Researcher: The binder covers a surface of ribonuclease P protein component 1 where an exposed strand lies beside a short helix near the amino terminus.

The target sequence is: MKITPHNLILHELIGLVADIIESTNSSLIGIKGKVVFETRNTIIIEDQKDLKEKIIPKSCVTFIFTLPDARVKVNGKLLVSRPEDRIKKNLKKVKFKLNFIKTYD

The starting minibinder is: ESLFFDENGNEITVRKDGDRYIIIFKDDGEYYITAAALDEPSDIPNGRVYFKDENTIVIEYDGKTYTAIREQ

Computed backbone of the complex, before any changes:
Amino acid sequence: MKITPHNLILHELIGLVADIIESTNSSLIGIKGKVVFETRNTIIIEDQKDLKEKIIPKSCVTFIFTLPDARVKVNGKLLVSRPEDRIKKNLKKVKFKLNFIKTYD
Amino acid sequence: ESLFFDENGNEITVRKDGDRYIIIFKDDGEYYITAAALDEPSDIPNGRVYFKDENTIVIEYDGKTYTAIREQ
């Protein structure tokens, strides 16, 4: 449950503060705020400056995530995946092995 | 998951993820997470990360270059 730099890319991102420091689309640079939603290819940030939701394509940006004890710079391409795919895509097929190990370790 | 160590003893975590490797390292109090393949480097802010060979990672950052060797 505790988020760390080593589990960040497998962890849910909603609720984290994210800051965009590099992007191929320069209009995204400098957006900072709380992650309010995540899809396979995007993160939606409530921009702290205007409180509007901003849609951020994951594959073209570098994020800084602020964790309780760390700041982590992450290449956004690493976050492009369905959250379900990373953990639960095959729940029907392997439910008894994967569901409970992940929850408690 | 494998550990690599640079010439100063700093730890770099390397984790295989399909046909590429996730690389996690700390520099000047901040963590970096990126990915590289054995034949394809990865860019980081002000630098890049790449494998010299499967046992050697090179990190070029802010005009400096340092090398990390896989722990046996």
């Amino acid at each position: 449950m505790k988020i760390t730099p080593h589990n960040l890319i497998l962890h849910e991102l909603i609720g984290l503060v994210a800051d965009i420091i590099e992007s191929t689309n320069s209009s995204l640079i400098g957006i900072k705020g709380k992650v309010v939603f995540e899809t396979r290819n995007t993160i939606i940030i409530e921009d702290q400056k205007d409180l509007k939701e901003k849609i951020i394509p994951k594959s073209c940006v570098t994020f800084i995530f602020t964790l309780p004890d760390a700041r982590v710079k992450v290449n956004g391409k690493l976050l492009v995946s369905r959250p379900e795919d990373r953990i639960k895509k095959n729940l029907k097929k392997v439910k008894f092995k994967l569901n409970f190990i992940k929850t408690y370790d | 998951e494998s550990l690599f160590f640079d010439e100063n003893g700093n730890e770099i975590t390397v984790r295989k993820d399909g046909d590429r490797y996730i690389i996690i390292f700390k520099d000047d109090g901040e963590y970096y997470i990126t990915a590289a393949a054995l034949d394809e480097p990865s860019d980081i802010p002000n630098g890049r990360v790449y494998f010299k060979d499967e046992n050697t990672i090179v990190i070029e950052y802010d005009g400096k270059t340092y090398t990390a060797i896989r722990e046996q």

How do they meet?

Modeller: The binder's fourth strand pairs with the backbone of target Arg71, Lys73 and Asn75, while its second and third strands cover target His6 and Ile9 on the helix. These structures and all binding effects are computed, so experiments might show something different.

Researcher: The first trial changes binder isoleucine 22 to phenylalanine, tyrosine 31 to aspartate and threonine 34 to histidine. What happens?

Modeller: Ile22 touches target Ile9, Tyr31 rests against target Pro5, Ala70 and Val72, and Thr34 grazes target Asn75 and Leu78. Predicted binding is greatly reduced, with no reliable placement of the binder. A charge on that nonpolar patch may be costly, though the mutations aren't separated.

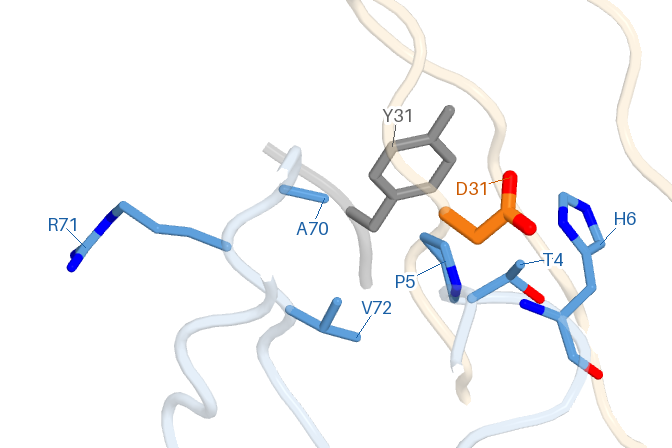
Tyrosine 31 to aspartate is overlaid on the parent pose near target Pro5, Ala70 and Val72, with the old side chain gray, the new orange and target residues blue. The close-ups each come from a single predicted structure, whose polar contacts are dashed; the text counts only contacts that most of the models share.

Researcher: What about isoleucine 22 to valine, tyrosine 31 to arginine and tyrosine 32 to glutamine?

Modeller: Alongside those same contacts of Ile22 and Tyr31, Tyr32 hydrogen-bonds to target Lys73. The calculation strongly disfavors the set and finds no dependable arrangement. Lost aromatic packing is one plausible cause.

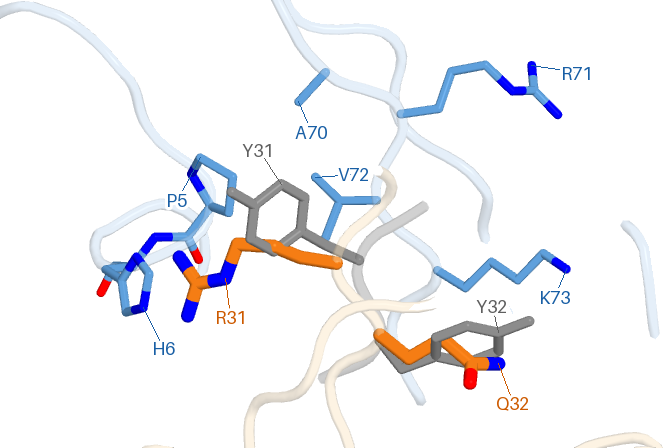
Tyrosine 31 to arginine and tyrosine 32 to glutamine are overlaid near target Pro5, Val72 and Lys73.

Researcher: And isoleucine 33 to asparagine alone?

Modeller: Ile33, on the pairing strand, nestles among target Leu8, Ile9, Val72, Val74 and Leu78. The mutation is expected to hurt, and the binder's position becomes uncertain. An amide probably gives up water there without finding hydrogen-bond partners.

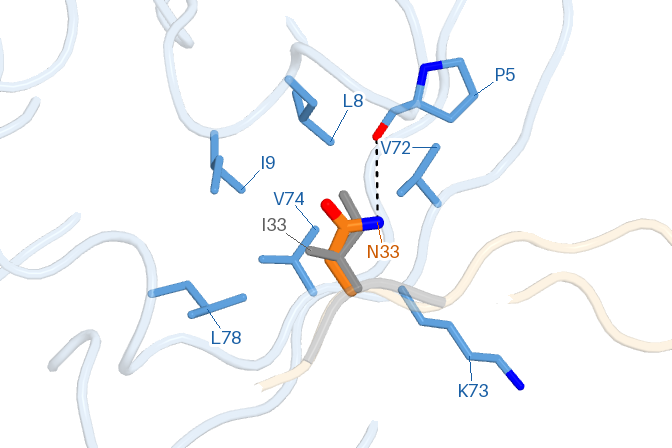
Isoleucine 33 to asparagine is shown among target Leu8, Ile9, Val72, Val74 and Leu78.

Researcher: Suppose we combine threonine 13 to leucine, lysine 16 to valine and isoleucine 33 to serine.

Modeller: Thr13 hydrogen-bonds to target His6, Lys16 has no lasting contact, and Ile33 fills the hydrophobic pocket. The predicted effect is strongly negative, with no convincing complex. Serine may underfill the pocket, and leucine cannot supply threonine's hydroxyl.

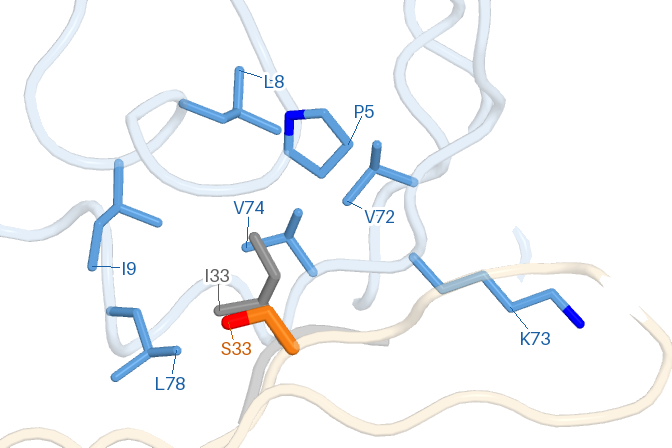
Isoleucine 33 to serine is overlaid near target Leu8, Ile9 and Val74.

Researcher: What does serine 42 to valine do?

Modeller: This loop serine brushes target Asn75. Predicted binding is essentially unchanged, so the parent sequence stays. Valine makes no persistent contact, and the binder shifts: its Tyr61 replaces its Tyr32 in hydrogen-bonding to target Lys73, among other exchanges that may cancel out.

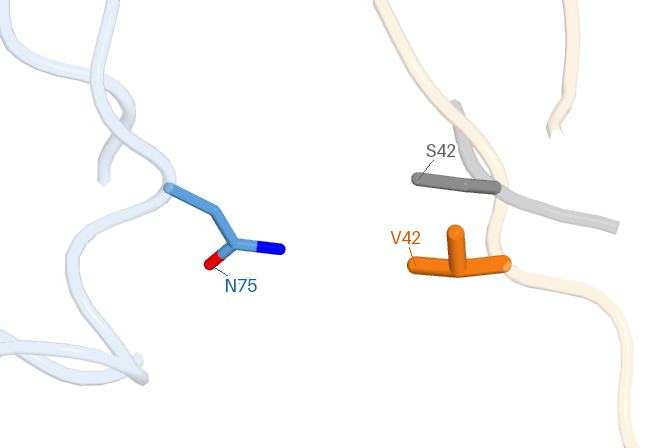
Serine 42 to valine appears beside target Asn75.

Researcher: And alanine 36 to leucine?

Modeller: Ala36 sits on the fourth strand without consistently touching the target. The variant is predicted to bind more weakly, and its placement is unresolved. The contacts don't explain why.

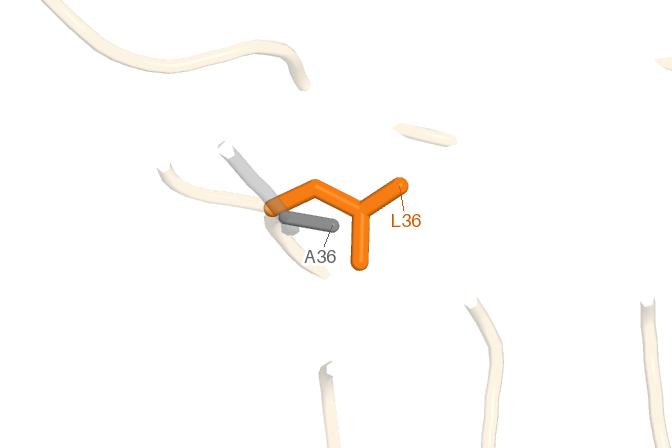
Alanine 36 to leucine is overlaid on the parent pose, with no target residue nearby.

Researcher: How about aspartate 27 to isoleucine?

Modeller: Asp27, on the third strand, also lacks a regular target partner. The calculation favors this mutation, which joins the parent sequence. The binder shifts, but isoleucine makes no lasting contact either, so the benefit may be indirect.

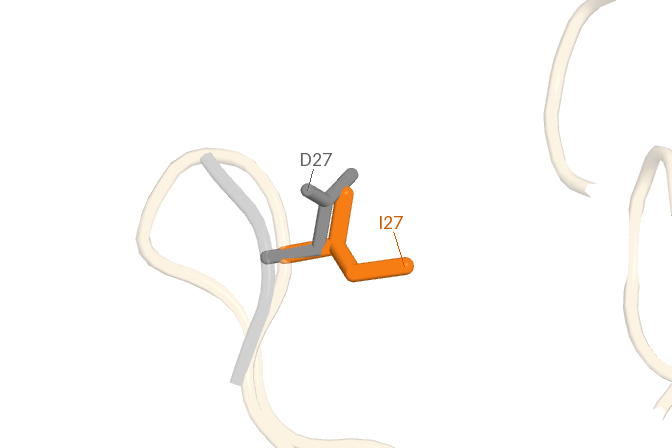
Aspartate 27 to isoleucine is shown with no target residue close enough to draw.

Researcher: Next come glutamate 11 to proline, tyrosine 32 to aspartate and serine 42 to valine.

Modeller: Glu11 is off the interface, Tyr32 bonds to target Lys73, and Ser42 skims target Asn75. Predicted binding is improved, and all three are carried forward. Asp32 lies against Lys73, which gains a hydrogen bond from binder Tyr61. Binder Glu30 settles against target Arg71, while binder Ala35 leaves target Leu78. An acid plausibly suits this basic patch, but no mutation can take sole credit.

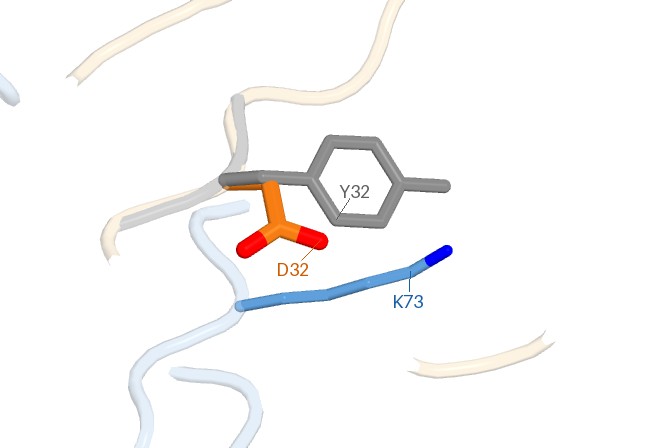
Tyrosine 32 to aspartate is drawn beside target Lys73.

Researcher: Then isoleucine 22 to leucine, aspartate 32 to glutamine and asparagine 46 to histidine?

Modeller: They respectively touch target Ile9, Lys73 and, faintly, Glu22. The predicted effect is about neutral, and none is kept. Leucine additionally reaches target Leu78, while the others retain their partners, which may explain the tolerance.

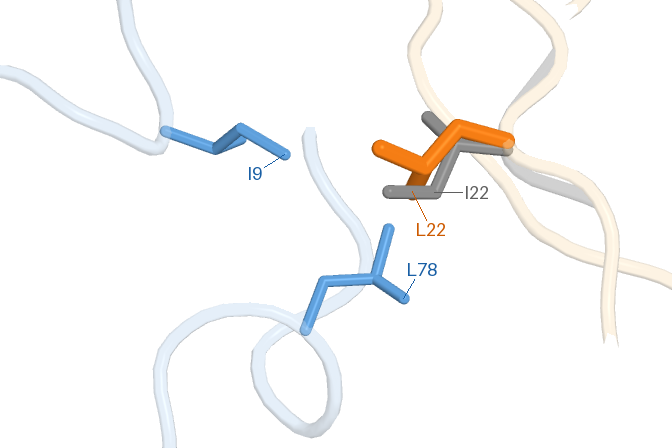
Isoleucine 22 to leucine appears with target Ile9 and Leu78.

Researcher: What of glutamate 30 to lysine, tyrosine 31 to serine and aspartate 32 to asparagine?

Modeller: Glu30 forms salt bridges with target Arg71 and Lys73, Tyr31 covers the nonpolar patch, and Asp32 meets Lys73. This trial is expected to hurt badly, and no clear binding mode emerges. Charge repulsion and the missing ring could both contribute.

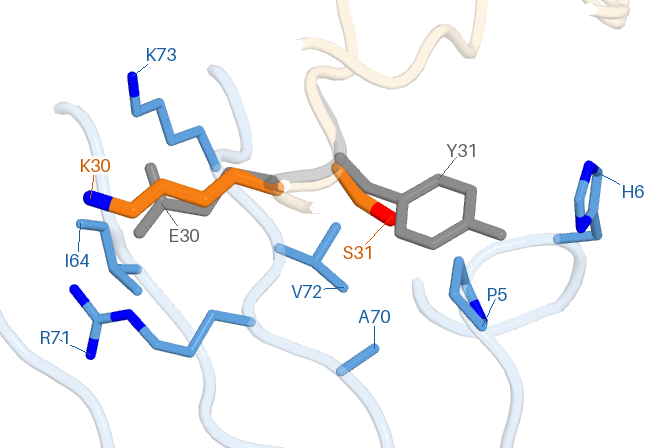
Tyrosine 31 to serine and glutamate 30 to lysine are overlaid near target Pro5, Arg71 and Lys73.

Researcher: How does isoleucine 24 to tryptophan fare?

Modeller: Ile24, on the third strand, leans on target His6. Predicted binding is reduced. Tryptophan touches target His6 and Ile9 and hydrogen-bonds to the backbone of Pro5 and His6, but binder Arg15 loses its own bond to His6. The bulky ring may disturb more than it adds.

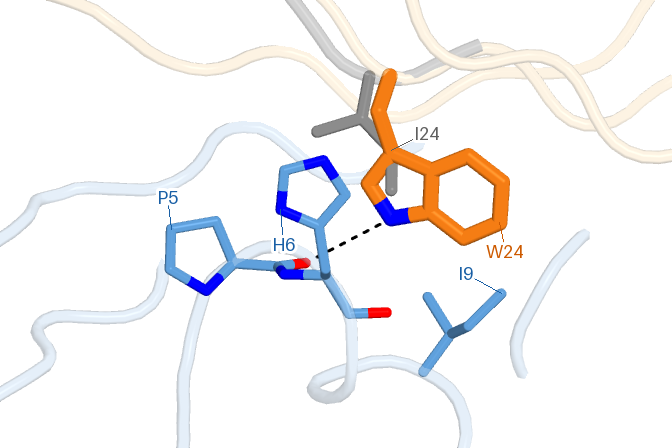
Isoleucine 24 to tryptophan is shown against target Pro5, His6 and Ile9.

Researcher: And tyrosine 31 to isoleucine?

Modeller: Besides covering its patch, Tyr31 pairs through its backbone with target Arg71 and Lys73. The mutation is heavily disfavored by the calculation. Isoleucine still touches target Pro5 and Val72 but loses Ala70 and the backbone bond to Arg71, suggesting that the ring's reach matters.

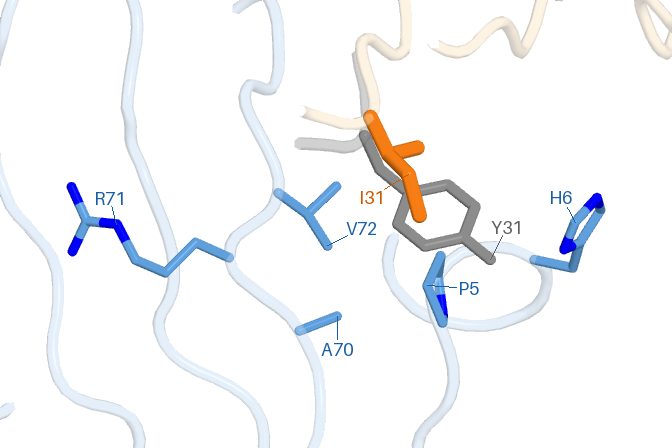
Tyrosine 31 to isoleucine appears with target Pro5, Ala70, Arg71 and Val72.

Researcher: Consider serine 2 to glutamate, arginine 15 to serine and isoleucine 24 to threonine.

Modeller: Ser2 has no stable contact. Arg15, near target Lys93, bonds to the backbone of target His6, which Ile24 also touches. The variant is predicted to bind far more weakly and cannot be placed reliably. Shorter, polar side chains may leave the helix poorly covered.

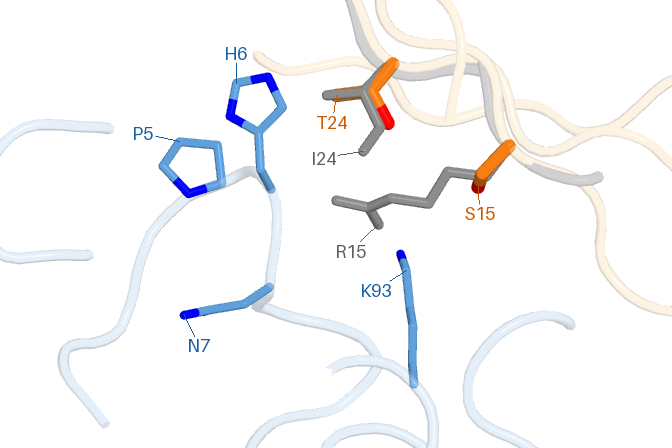
Arginine 15 to serine and isoleucine 24 to threonine are overlaid near target His6 and Lys93.

Researcher: What about aspartate 17 to glutamate?

Modeller: Asp17, on the second strand, forms a salt bridge with target Lys89. The predicted effect is negative. The bridge disappears, as does binder Ile33's backbone bond to target Asn75. Since the charge is preserved, the extra length probably fits poorly.

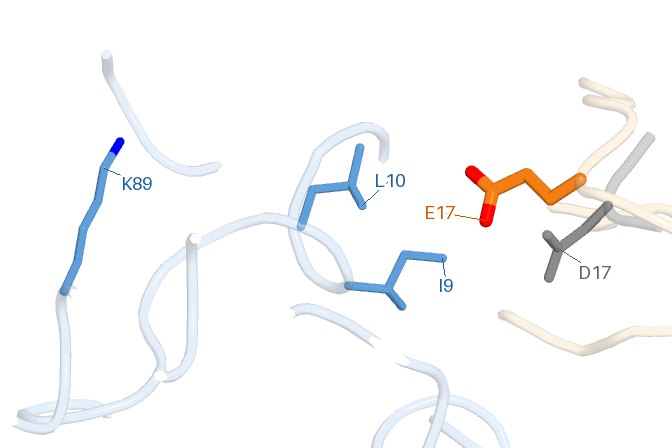
Aspartate 17 to glutamate is drawn with target Ile9, Leu10 and Lys89.

Researcher: And isoleucine 33 to leucine?

Modeller: In the parent sequence, Ile33 contacts target Leu8, Ile9, Val72 and Val74. Predicted binding is sharply reduced, leaving no trustworthy pose. Hydrophobicity alone seems insufficient: isoleucine branches next to the backbone, which may suit both strand and pocket.

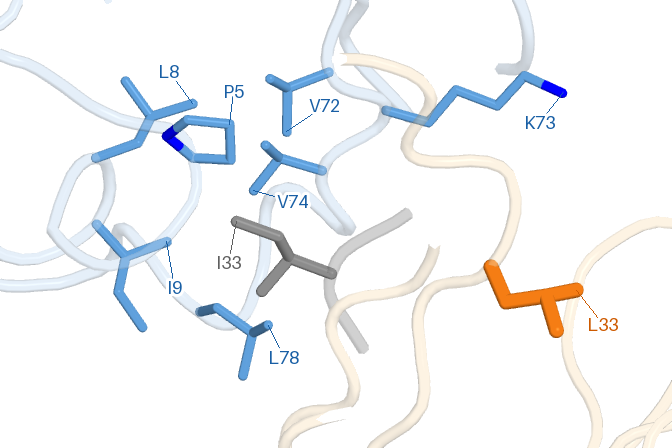
Isoleucine 33 to leucine is overlaid among target Leu8, Ile9, Val72 and Val74.

Researcher: What follows from arginine 20 to methionine?

Modeller: Arg20, on the third strand, only grazes target Leu78. The mutation is expected to help greatly and enters the parent sequence. Methionine has no persistent contact, but target Lys73 gains a salt bridge with binder Asp32 and a hydrogen bond with binder Asn46, while binder Glu30 loses its packing against target Arg71. Removing a positive charge may ease the approach to this basic target.

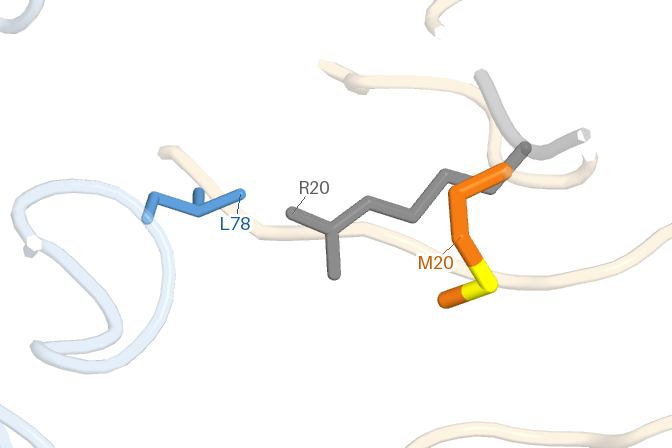
Arginine 20 to methionine appears near target Leu78.

Researcher: And tyrosine 31 to leucine?

Modeller: Tyr31 still lies across target Pro5, Ala70 and Val72. The calculation strongly disfavors leucine, and the complex is poorly defined. As with isoleucine, an aliphatic side chain apparently cannot replace the flat ring.

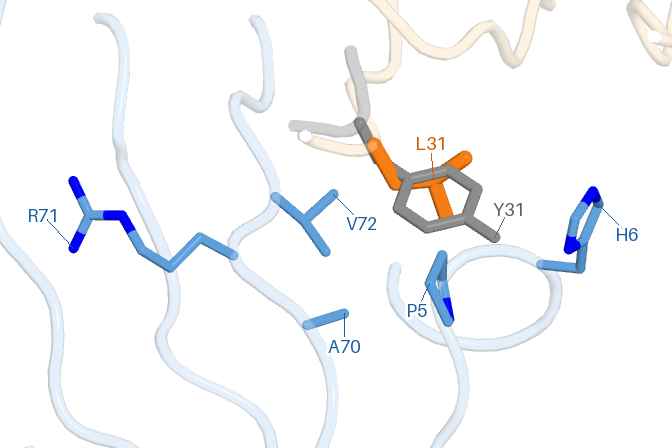
Tyrosine 31 to leucine is overlaid near target Pro5, Ala70 and Val72.

Researcher: Which design comes out best overall?

Modeller: It carries glutamate 11 to proline, arginine 20 to methionine, aspartate 27 to isoleucine, tyrosine 32 to aspartate and serine 42 to valine. With a confidently modelled interface, it is predicted to bind much more tightly than the start.

Its sequence is: ESLFFDENGNPITVRKDGDMYIIIFKIDGEYDITAAALDEPVDIPNGRVYFKDENTIVIEYDGKTYTAIREQ

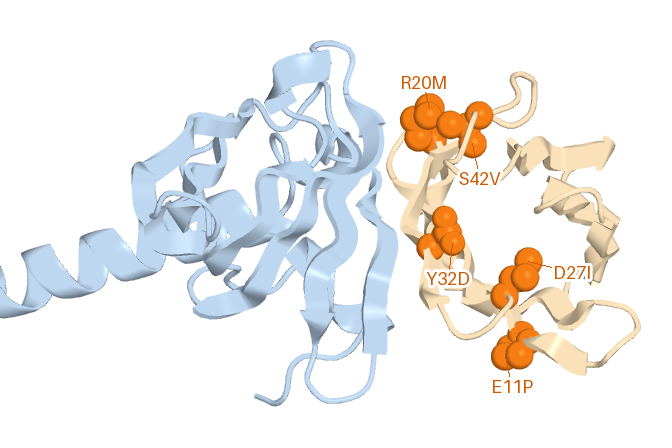
The final complex shows the target pale blue, the binder pale orange and the mutated side chains as orange spheres.

Researcher: So what does this target want from a binder?

Modeller: The predictions favor a paired strand with tyrosine at binder position 31, over target Pro5, Ala70 and Val72, and isoleucine at 33, in the neighboring hydrophobic pocket. Binder Glu30 and Asp32 complement target Arg71 and Lys73, supported by binder Asn46 and Tyr61, although position 32 appears to tolerate glutamine. Binder Thr13, Arg15 and Ile24 hold target His6, while a medium-sized aliphatic residue at 22 covers target Ile9. At the margins, the calculation prefers uncharged Met20 and Ile27 in the binder. It argues against replacing binder Tyr31 or Ile33, even with leucine, adding bulk at 24 or 36, or lengthening Asp17.